The nanobody covered a patch of a bacterial DUF6883 domain-containing protein where several strands, the loops beside them and parts of the helices came together. All structures and outcomes here were predicted by a model, and none was measured.

Target sequence: MKLPNAEQLVVGREKIEDYLLNPTHRYGASKAHCFGQFGFRAEHWELLAQSLREHGQLHEVTKVKQSVFGPRYEVDGTLPAPDGRTPRVRTVWQHDRGQQLAPRLVTAYPLEEVEP

Starting nanobody: DVQLVESGGGLVQPGGSLRLSCAASGRISSRYALGWFRQAPGKEREFVVAISRGGIIYDAVSLEGRFTISRDNAKNTVYLQINSLRPEDTAVYYCASILENDYDDDSDDGEIGYWGQGTLVTVSS

In silico complex, binder last:
């Protein structure tokens, strides 16, 4: 199965700039290191954002977790990167209970160790 | 520590309205939404509605929009407006802090940090 309303997936600028590509973020620093090694840069945040939206559109849901806030979806698959690699990445999406038409990105991370 | 204190419960007739309040003592981490659960006699406690610090609202669809949550961050208080009350809304209403984990899919997302002691709402049949 695919994410609901996948054509309208939400990836916020703050999620990219302040977390996934922010090497000083408490929870995001290791992710920023990994995505940076693949060639993603904060000054071009739009490229990672679009790549993650396309990842959520292309690949199938591998896990659904229920919560009081609504379902969370895990999506595993390849993410083409600026440095030419295609790492396997997990994207995690939240479909907020009651209010939103499409899931929003919670987090993303490589499924395997990054080789320099 | 944080204490959550509910108020505003009481006896009302069907079709009536109530406004519940939940005042938090102490500082609530930005990782917590504030929300409401309810427990009817003989039933399990169920989620009603929550609001994040940033104003995102999560509500139970089965409540048909009759429950409106708002938050006053300066007063550290959340409010629940309950309209068009029905006998099945009779319950103890609990305020809760609910962990939001917007950075990982960690299993602690949705865990309760603190519970209030509850306020009784009775809708006459």
């Amino acid at each position: 199965m695919k994410l609901p309303n996948a054509e309208q997936l939400v990836v916020g600028r703050e999620k990219i700039e302040d977390y996934l590509l922010n090497p000083t973020h408490r929870y995001g620093a290791s992710k920023a290191h990994c995505f940076g090694q693949f060639g993603f840069r904060a000054e071009h945040w739009e490229l990672l954002a679009q790549s993650l939206r396309e990842h959520g559109q292309l690949h199938e849901v591998t896990k659904v977790k229920q919560s009081v806030f609504g379902p969370r979806y895990e999506v595993d698959g390849t993410l083409p990167a600026p440095d030419g690699r295609t790492p396997r990445v997990r994207t995690v999406w939240q479909h907020d209970r009651g209010q939103q038409l499409a899931p929003r990105l919670v987090t993303a991370y490589p499924l395997e160790e990054v080789e320099p | 520590d944080v204490q959550l204190v509910e108020s505003g419960g009481g006896l009302v007739q069907p079709g009536g309205s109530l406004r519940l309040s939940c005042a938090a003592s102490g500082r609530i981490s930005s990782r917590y939404a504030l929300g409401w659960f309810r427990q009817a006699p003989g039933k399990e406690r169920e989620f009603v509605v929550a609001i994040s610090r940033g104003g995102i609202i999560y509500d139970a669809v089965s409540l048909e929009g009759r429950f409106t949550i708002s938050r006053d961050n300066a007063k550290n208080t959340v409010y629940l407006q309950i309209n068009s009350l029905r006998p099945e809304d009779t319950a103890v209403y609990y305020c809760a802090s609910i962990l939001e984990n917007d950075y990982d899919d960690d299993s602690d997302d949705g865990e309760i940090g603190y519970w209030g002691q509850g306020t009784l709402v009775t809708v006459s049949s």

Numbering runs sequentially along each chain, without an antibody scheme. Each trial mutated the template, the best nanobody so far. Residues are the binder's unless assigned to the target.

## Trial 1: I56Y + Y58W

In CDR2, Ile56 grazed target Asp96, and Tyr58 lay against target Phe69 and Asp96. The model suggested that the pair left affinity far higher, and the variant became the template. Tyr56 met target Asp96 and Gln99, hydrogen-bonding to both, while Trp58 kept the old contacts and added a hydrogen bond to Asp96. Large rings bearing donors probably suited this polar loop.

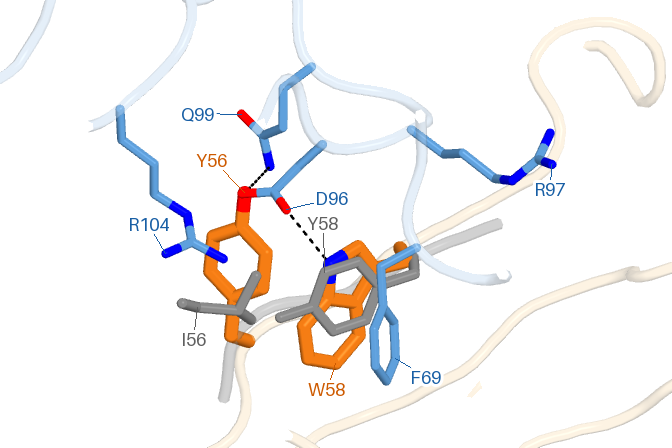
Y58W + I56Y near target Phe69, Asp96 and Gln99, with old side chains gray, new ones orange and target residues blue. These views use one predicted model apiece and draw its polar contacts as dashes; the description keeps to bonds found in a majority of the models.

## Trial 2: R31E + D102L

Arg31 in CDR1 had no steady contact. Asp102 in CDR3 formed salt bridges with target Arg72 and Arg104 and a backbone hydrogen bond with target Lys15. With these mutations, binding would probably be severely compromised. The model could not place the variant reliably. Losing an acid in such basic surroundings was the likelier cause.

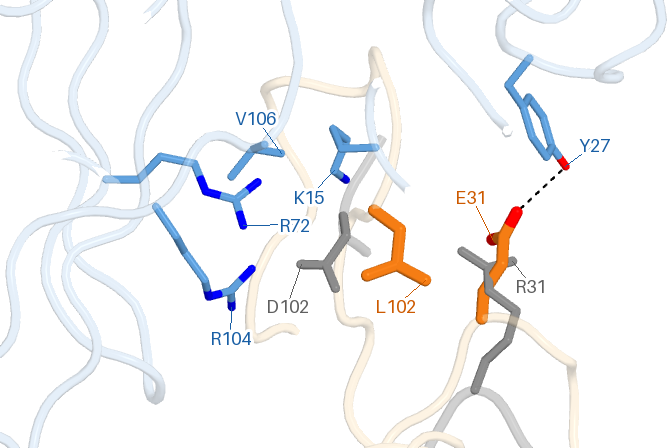
D102L + R31E with target Lys15, Tyr27, Arg72 and Arg104.

## Trial 3: L99R + E100I

In CDR3, Leu99 brushed target Phe69 and Glu100 rested on it. The pair produced tighter predicted binding and was carried forward. Arg99 remained peripheral, and Ile100 lay against the ring, plausibly a better partner for it than a carboxylate. Elsewhere, Asp59 gained a backbone hydrogen bond with target Arg97, while Asp104 lost a salt bridge with target Lys31.

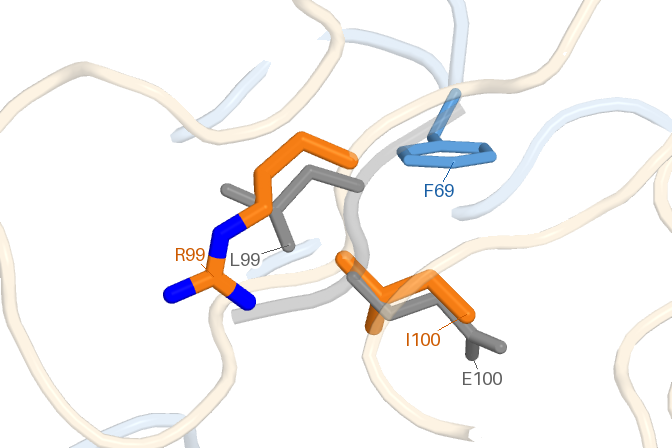
E100I + L99R beside target Phe69.

## Trial 4: W58Y + D109G

Trp58 contacted target Phe69 and Asp96. Asp109 in CDR3 touched target Phe69 and formed a salt bridge with target Arg72. Following these mutations, the nanobody was expected to bind far less tightly. No dependable pose emerged. The pair may have weakened the hold on Phe69 from two sides while removing a charge pair.

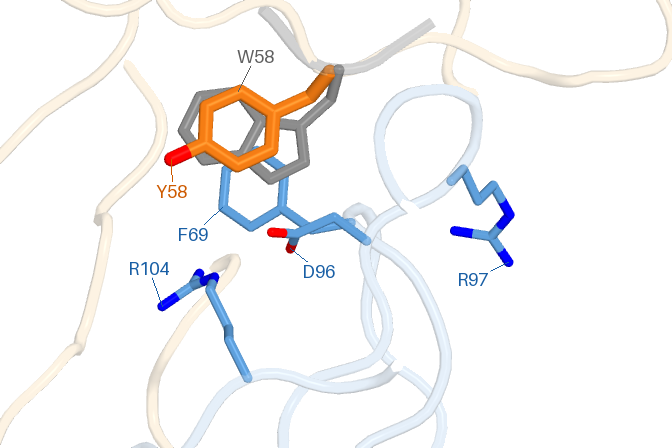
W58Y with target Phe69, Asp96 and Arg97.

## Trial 5: R31H + I98L + S107W

Arg31 sat near the like-charged target Arg26. In CDR3, Ile98 contacted target Val68 and Phe69, and Ser107 made a backbone hydrogen bond with target Lys65. The modelled interface was likely worse than the template's. His31 found no steady partner, Leu98 kept the same contacts, and Trp107 spread across target Lys63, Lys65, Arg72 and Glu74. Asp104 lost its backbone hydrogen bond with target Arg72, so the added bulk may have shifted CDR3.

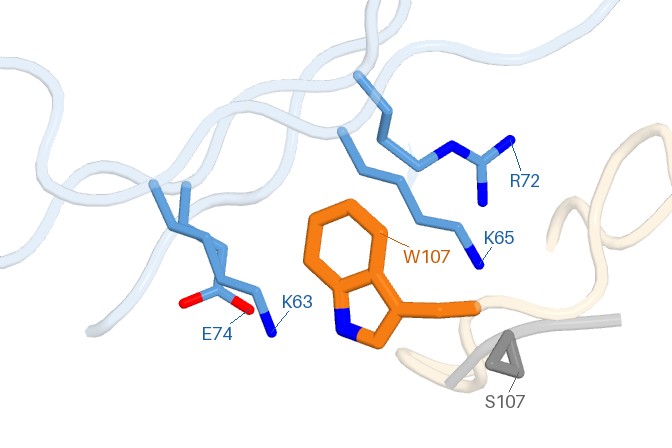
S107W among target Lys63, Lys65, Arg72 and Glu74.

## Trial 6: A33S + Y56G + I57V

Ala33 in CDR1 touched target Phe69, Tyr56 engaged target Asp96 and Gln99, and Ile57 made a backbone hydrogen bond with that glutamine. The model suggested that these mutations left affinity far lower, and it gave no trustworthy pose. Glycine may have loosened CDR2, or serine's hydroxyl may have suited Phe69 poorly.

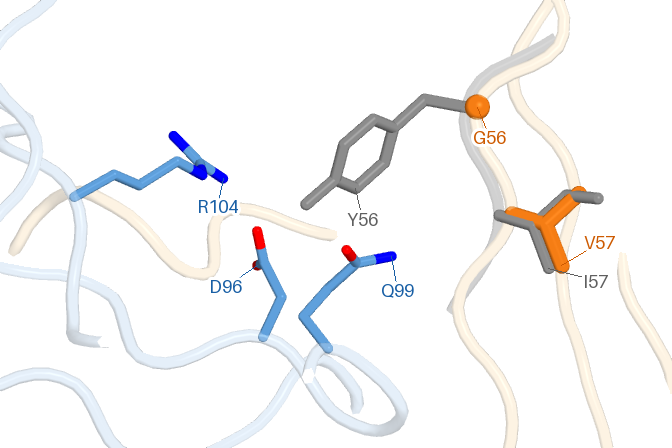
Y56G + I57V laid onto the template's pose, near target Asp96 and Gln99.

## Trial 7: Y103K + G110T

In CDR3, Tyr103 nestled among target Tyr19, His25 and Tyr27, with a backbone hydrogen bond to Tyr19. Gly110 skimmed target Val68 and Phe69. If both were mutated, binding would probably suffer badly. Lys103 only grazed target Tyr19 and Val106, Thr110 had no steady contact, and Asp102 and Asp104 lost their bonds to target Arg72. Lysine was likely a poor substitute for a ring in this aromatic cluster.

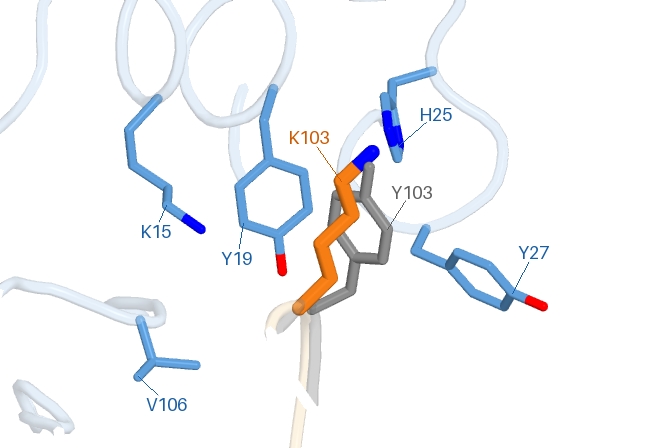
Y103K with target Tyr19, His25, Tyr27 and Val106.

## Trial 8: Y56R + D102N

Tyr56 contacted target Asp96 and Gln99, while Asp102 paired with target Arg72 and Arg104. The combination produced much weaker predicted binding. The model settled on no reliable pose. Asparagine kept aspartate's shape without its charge, again pointing to the acid, although this trial could not separate the two mutations.

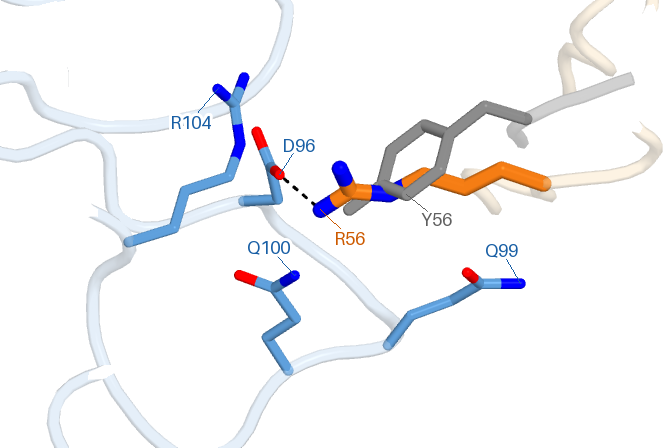
Y56R near target Asp96, Gln99 and Arg104.

## Trial 9: Y56Q + I100V + D105E

Tyr56 hydrogen-bonded to target Asp96, and Ile100 touched target Phe69. Asp105 in CDR3 contacted target Val92 and Tyr109, close to the like-charged target Glu74. After these mutations, the nanobody was expected to bind about as tightly as the template, which was retained. Gln56 made little contact, Val100 stayed on Phe69, and Glu105 formed a salt bridge with target Lys31. That gain may have offset losses that included Asp59's backbone bonds to target Arg97 and Gly98.

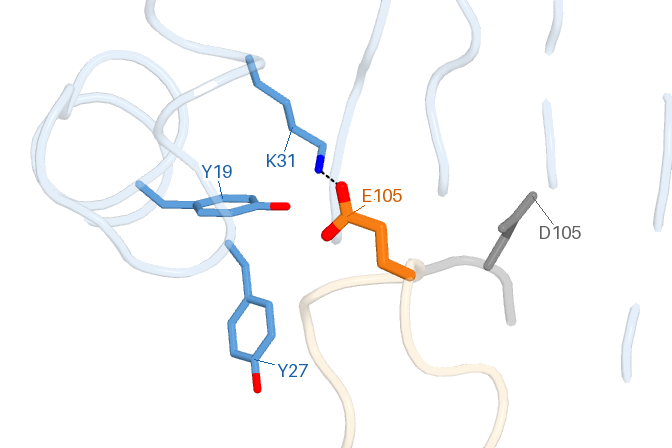
D105E with target Tyr19, Tyr27 and Lys31, the old binder laid onto the new pose.

## Trial 10: R99L + N101S + S107T

In CDR3, Arg99 brushed target Phe69, while Asn101 and Ser107 made backbone hydrogen bonds with target Arg72 and Lys65, respectively. The predicted interface was likely poorer than the template's. All three positions kept their contacts, but Asp102 and Asp104 lost bonds to target Arg72, and Asp59 lost one to target Arg97. The local contacts did not explain these losses.

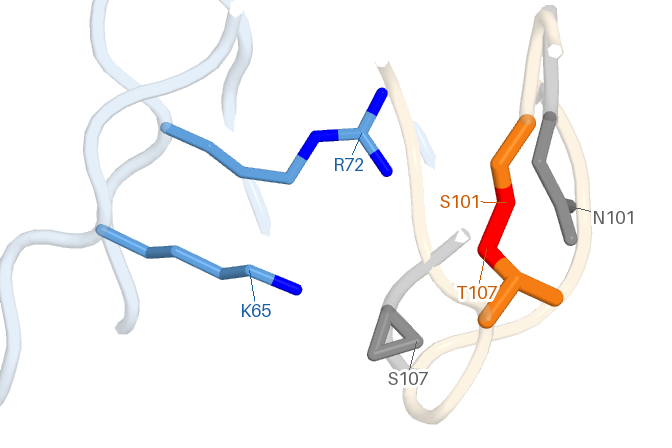
N101S + S107T with target Lys65 and Arg72.

## Trial 11: W58M + D109L

Trp58 and Asp109 both touched target Phe69, and bonded to target Asp96 and Arg72, respectively. The model suggested that replacing them left affinity much lower. The variant could not be placed with confidence. Both new side chains were hydrophobic, but neither could supply the former polar bond, which may have mattered.

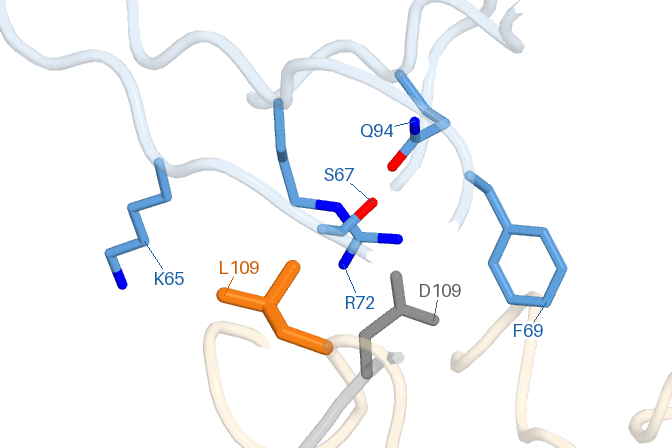
D109L near target Ser67, Phe69 and Arg72.

## Trial 12: I57Q + I100S + D102M

Ile57 made a backbone hydrogen bond with target Gln99, Ile100 lay against target Phe69, and Asp102 bridged target Arg72 and Arg104. With all three mutated, binding would probably be greatly impaired. Gln57 had no steady contact, and Ser100 scarcely reached Phe69. Met102 kept the backbone bond to target Lys15 and leaned on Arg104, without salt bridges. Ala33 also left Phe69, suggesting that new contacts elsewhere could not repay the lost packing and charge.

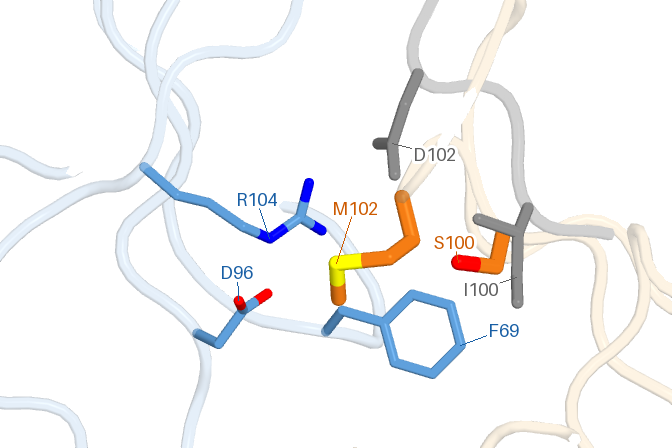
D102M + I100S with target Phe69 and Arg104, the old binder laid onto the new pose.

## Trial 13: Y56T + W58Y

Tyr56 and Trp58 each hydrogen-bonded to target Asp96. Mutating them produced far weaker binding in the model. Thr56 made no steady contact, and Tyr58 touched target Phe69 and Asp96 without the hydrogen bond. Framework Phe47 and Asp59 both lost target Arg97. With neither side chain bonded to Asp96, the hold on this loop probably slackened.

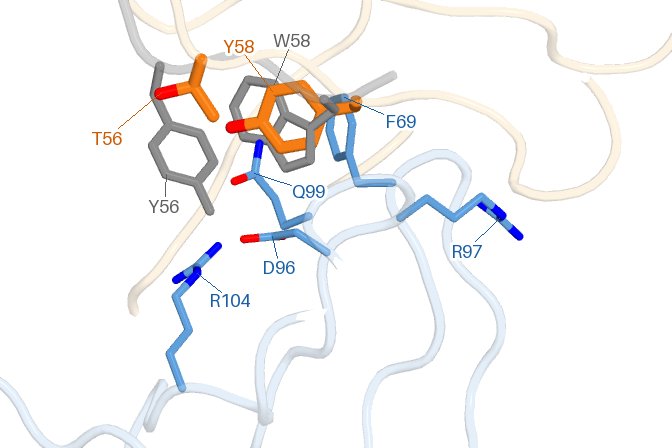
W58Y + Y56T near target Phe69, Asp96, Arg97 and Gln99.

## Trial 14: Y56R + R99Q + N101R

Tyr56 engaged target Asp96 and Gln99, Arg99 grazed target Phe69, and Asn101 made a backbone hydrogen bond with target Arg72. Following these mutations, the nanobody was predicted to bind more tightly, and it became the template. Arg56 formed a salt bridge with Asp96 and lay against target Arg104 despite their like charges. Gln99 and Arg101 kept the earlier contacts, while Asp102 lost its salt bridge with Arg72. The new charge pair plausibly helped, and its success here made D102N the stronger suspect in trial 8.

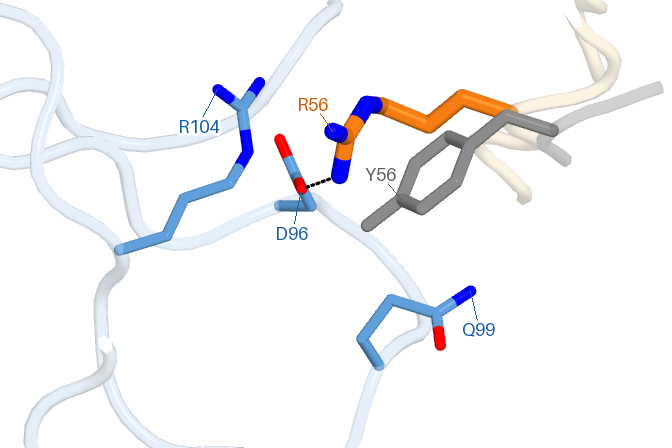
Y56R with target Asp96, Gln99 and Arg104.

## Trial 15: W58L + D59Y + G110F

Trp58 contacted target Phe69 and Asp96, Asp59 paired backbone to backbone with target Arg97 and Gly98, and Gly110 skimmed target Ser67, Val68 and Phe69. The computed interface was likely far worse than the template's. No credible pose was found. Leucine lacked tryptophan's ring and donor, and the two added rings may have crowded the interface.

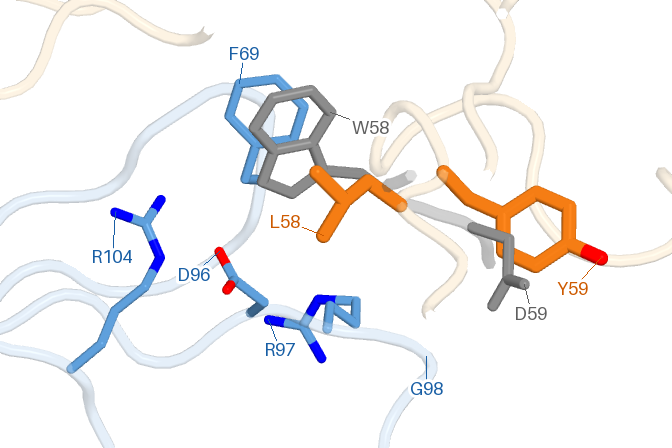
W58L + D59Y near target Phe69, Asp96, Arg97 and Gly98.

## What the target wanted

The best design came from trial 14 and differed from the start by I56R + Y58W + L99Q + E100I + N101R. It had a confidently modelled interface and far better predicted binding than the starting nanobody.

Final nanobody: DVQLVESGGGLVQPGGSLRLSCAASGRISSRYALGWFRQAPGKEREFVVAISRGGRIWDAVSLEGRFTISRDNAKNTVYLQINSLRPEDTAVYYCASIQIRDYDDDSDDGEIGYWGQGTLVTVSS

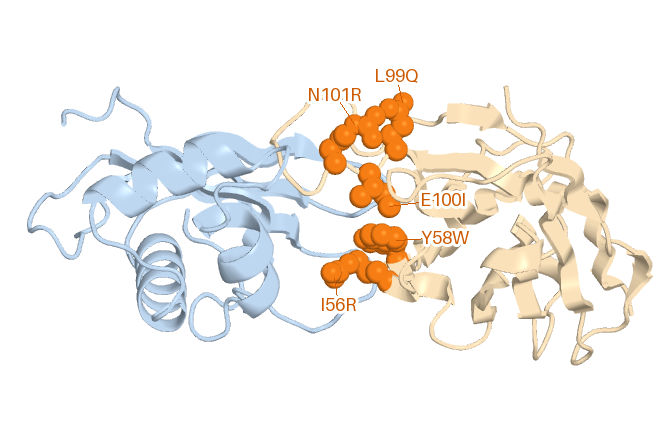
The final complex, with the target pale blue, the binder pale orange and side chains that differ from the start as orange spheres.

Mutations always came in groups, so preferences at single positions remained inferences. The predictions favored a hydrophobic surround for target Val68 and Phe69, supplied by Ala33, framework Phe37 and Phe47, Trp58, Ile98 and isoleucine or valine at 100. At target Asp96, they favored Trp58 as a donor, with arginine or tyrosine at 56, although glutamine was tolerated in one combination. Positions 57 and 59 held the same loop through backbone hydrogen bonds.

In CDR3, the predictions favored acids at 102 and 109, facing target Arg104 and Arg72, and an aromatic ring at 103 among target Tyr19, His25 and Tyr27. Positions 99 and 101 accepted different side chains. The changes to avoid were removing either acid or replacing Trp58, Tyr103 or Gly110, since every variant that did so was predicted to bind far more weakly.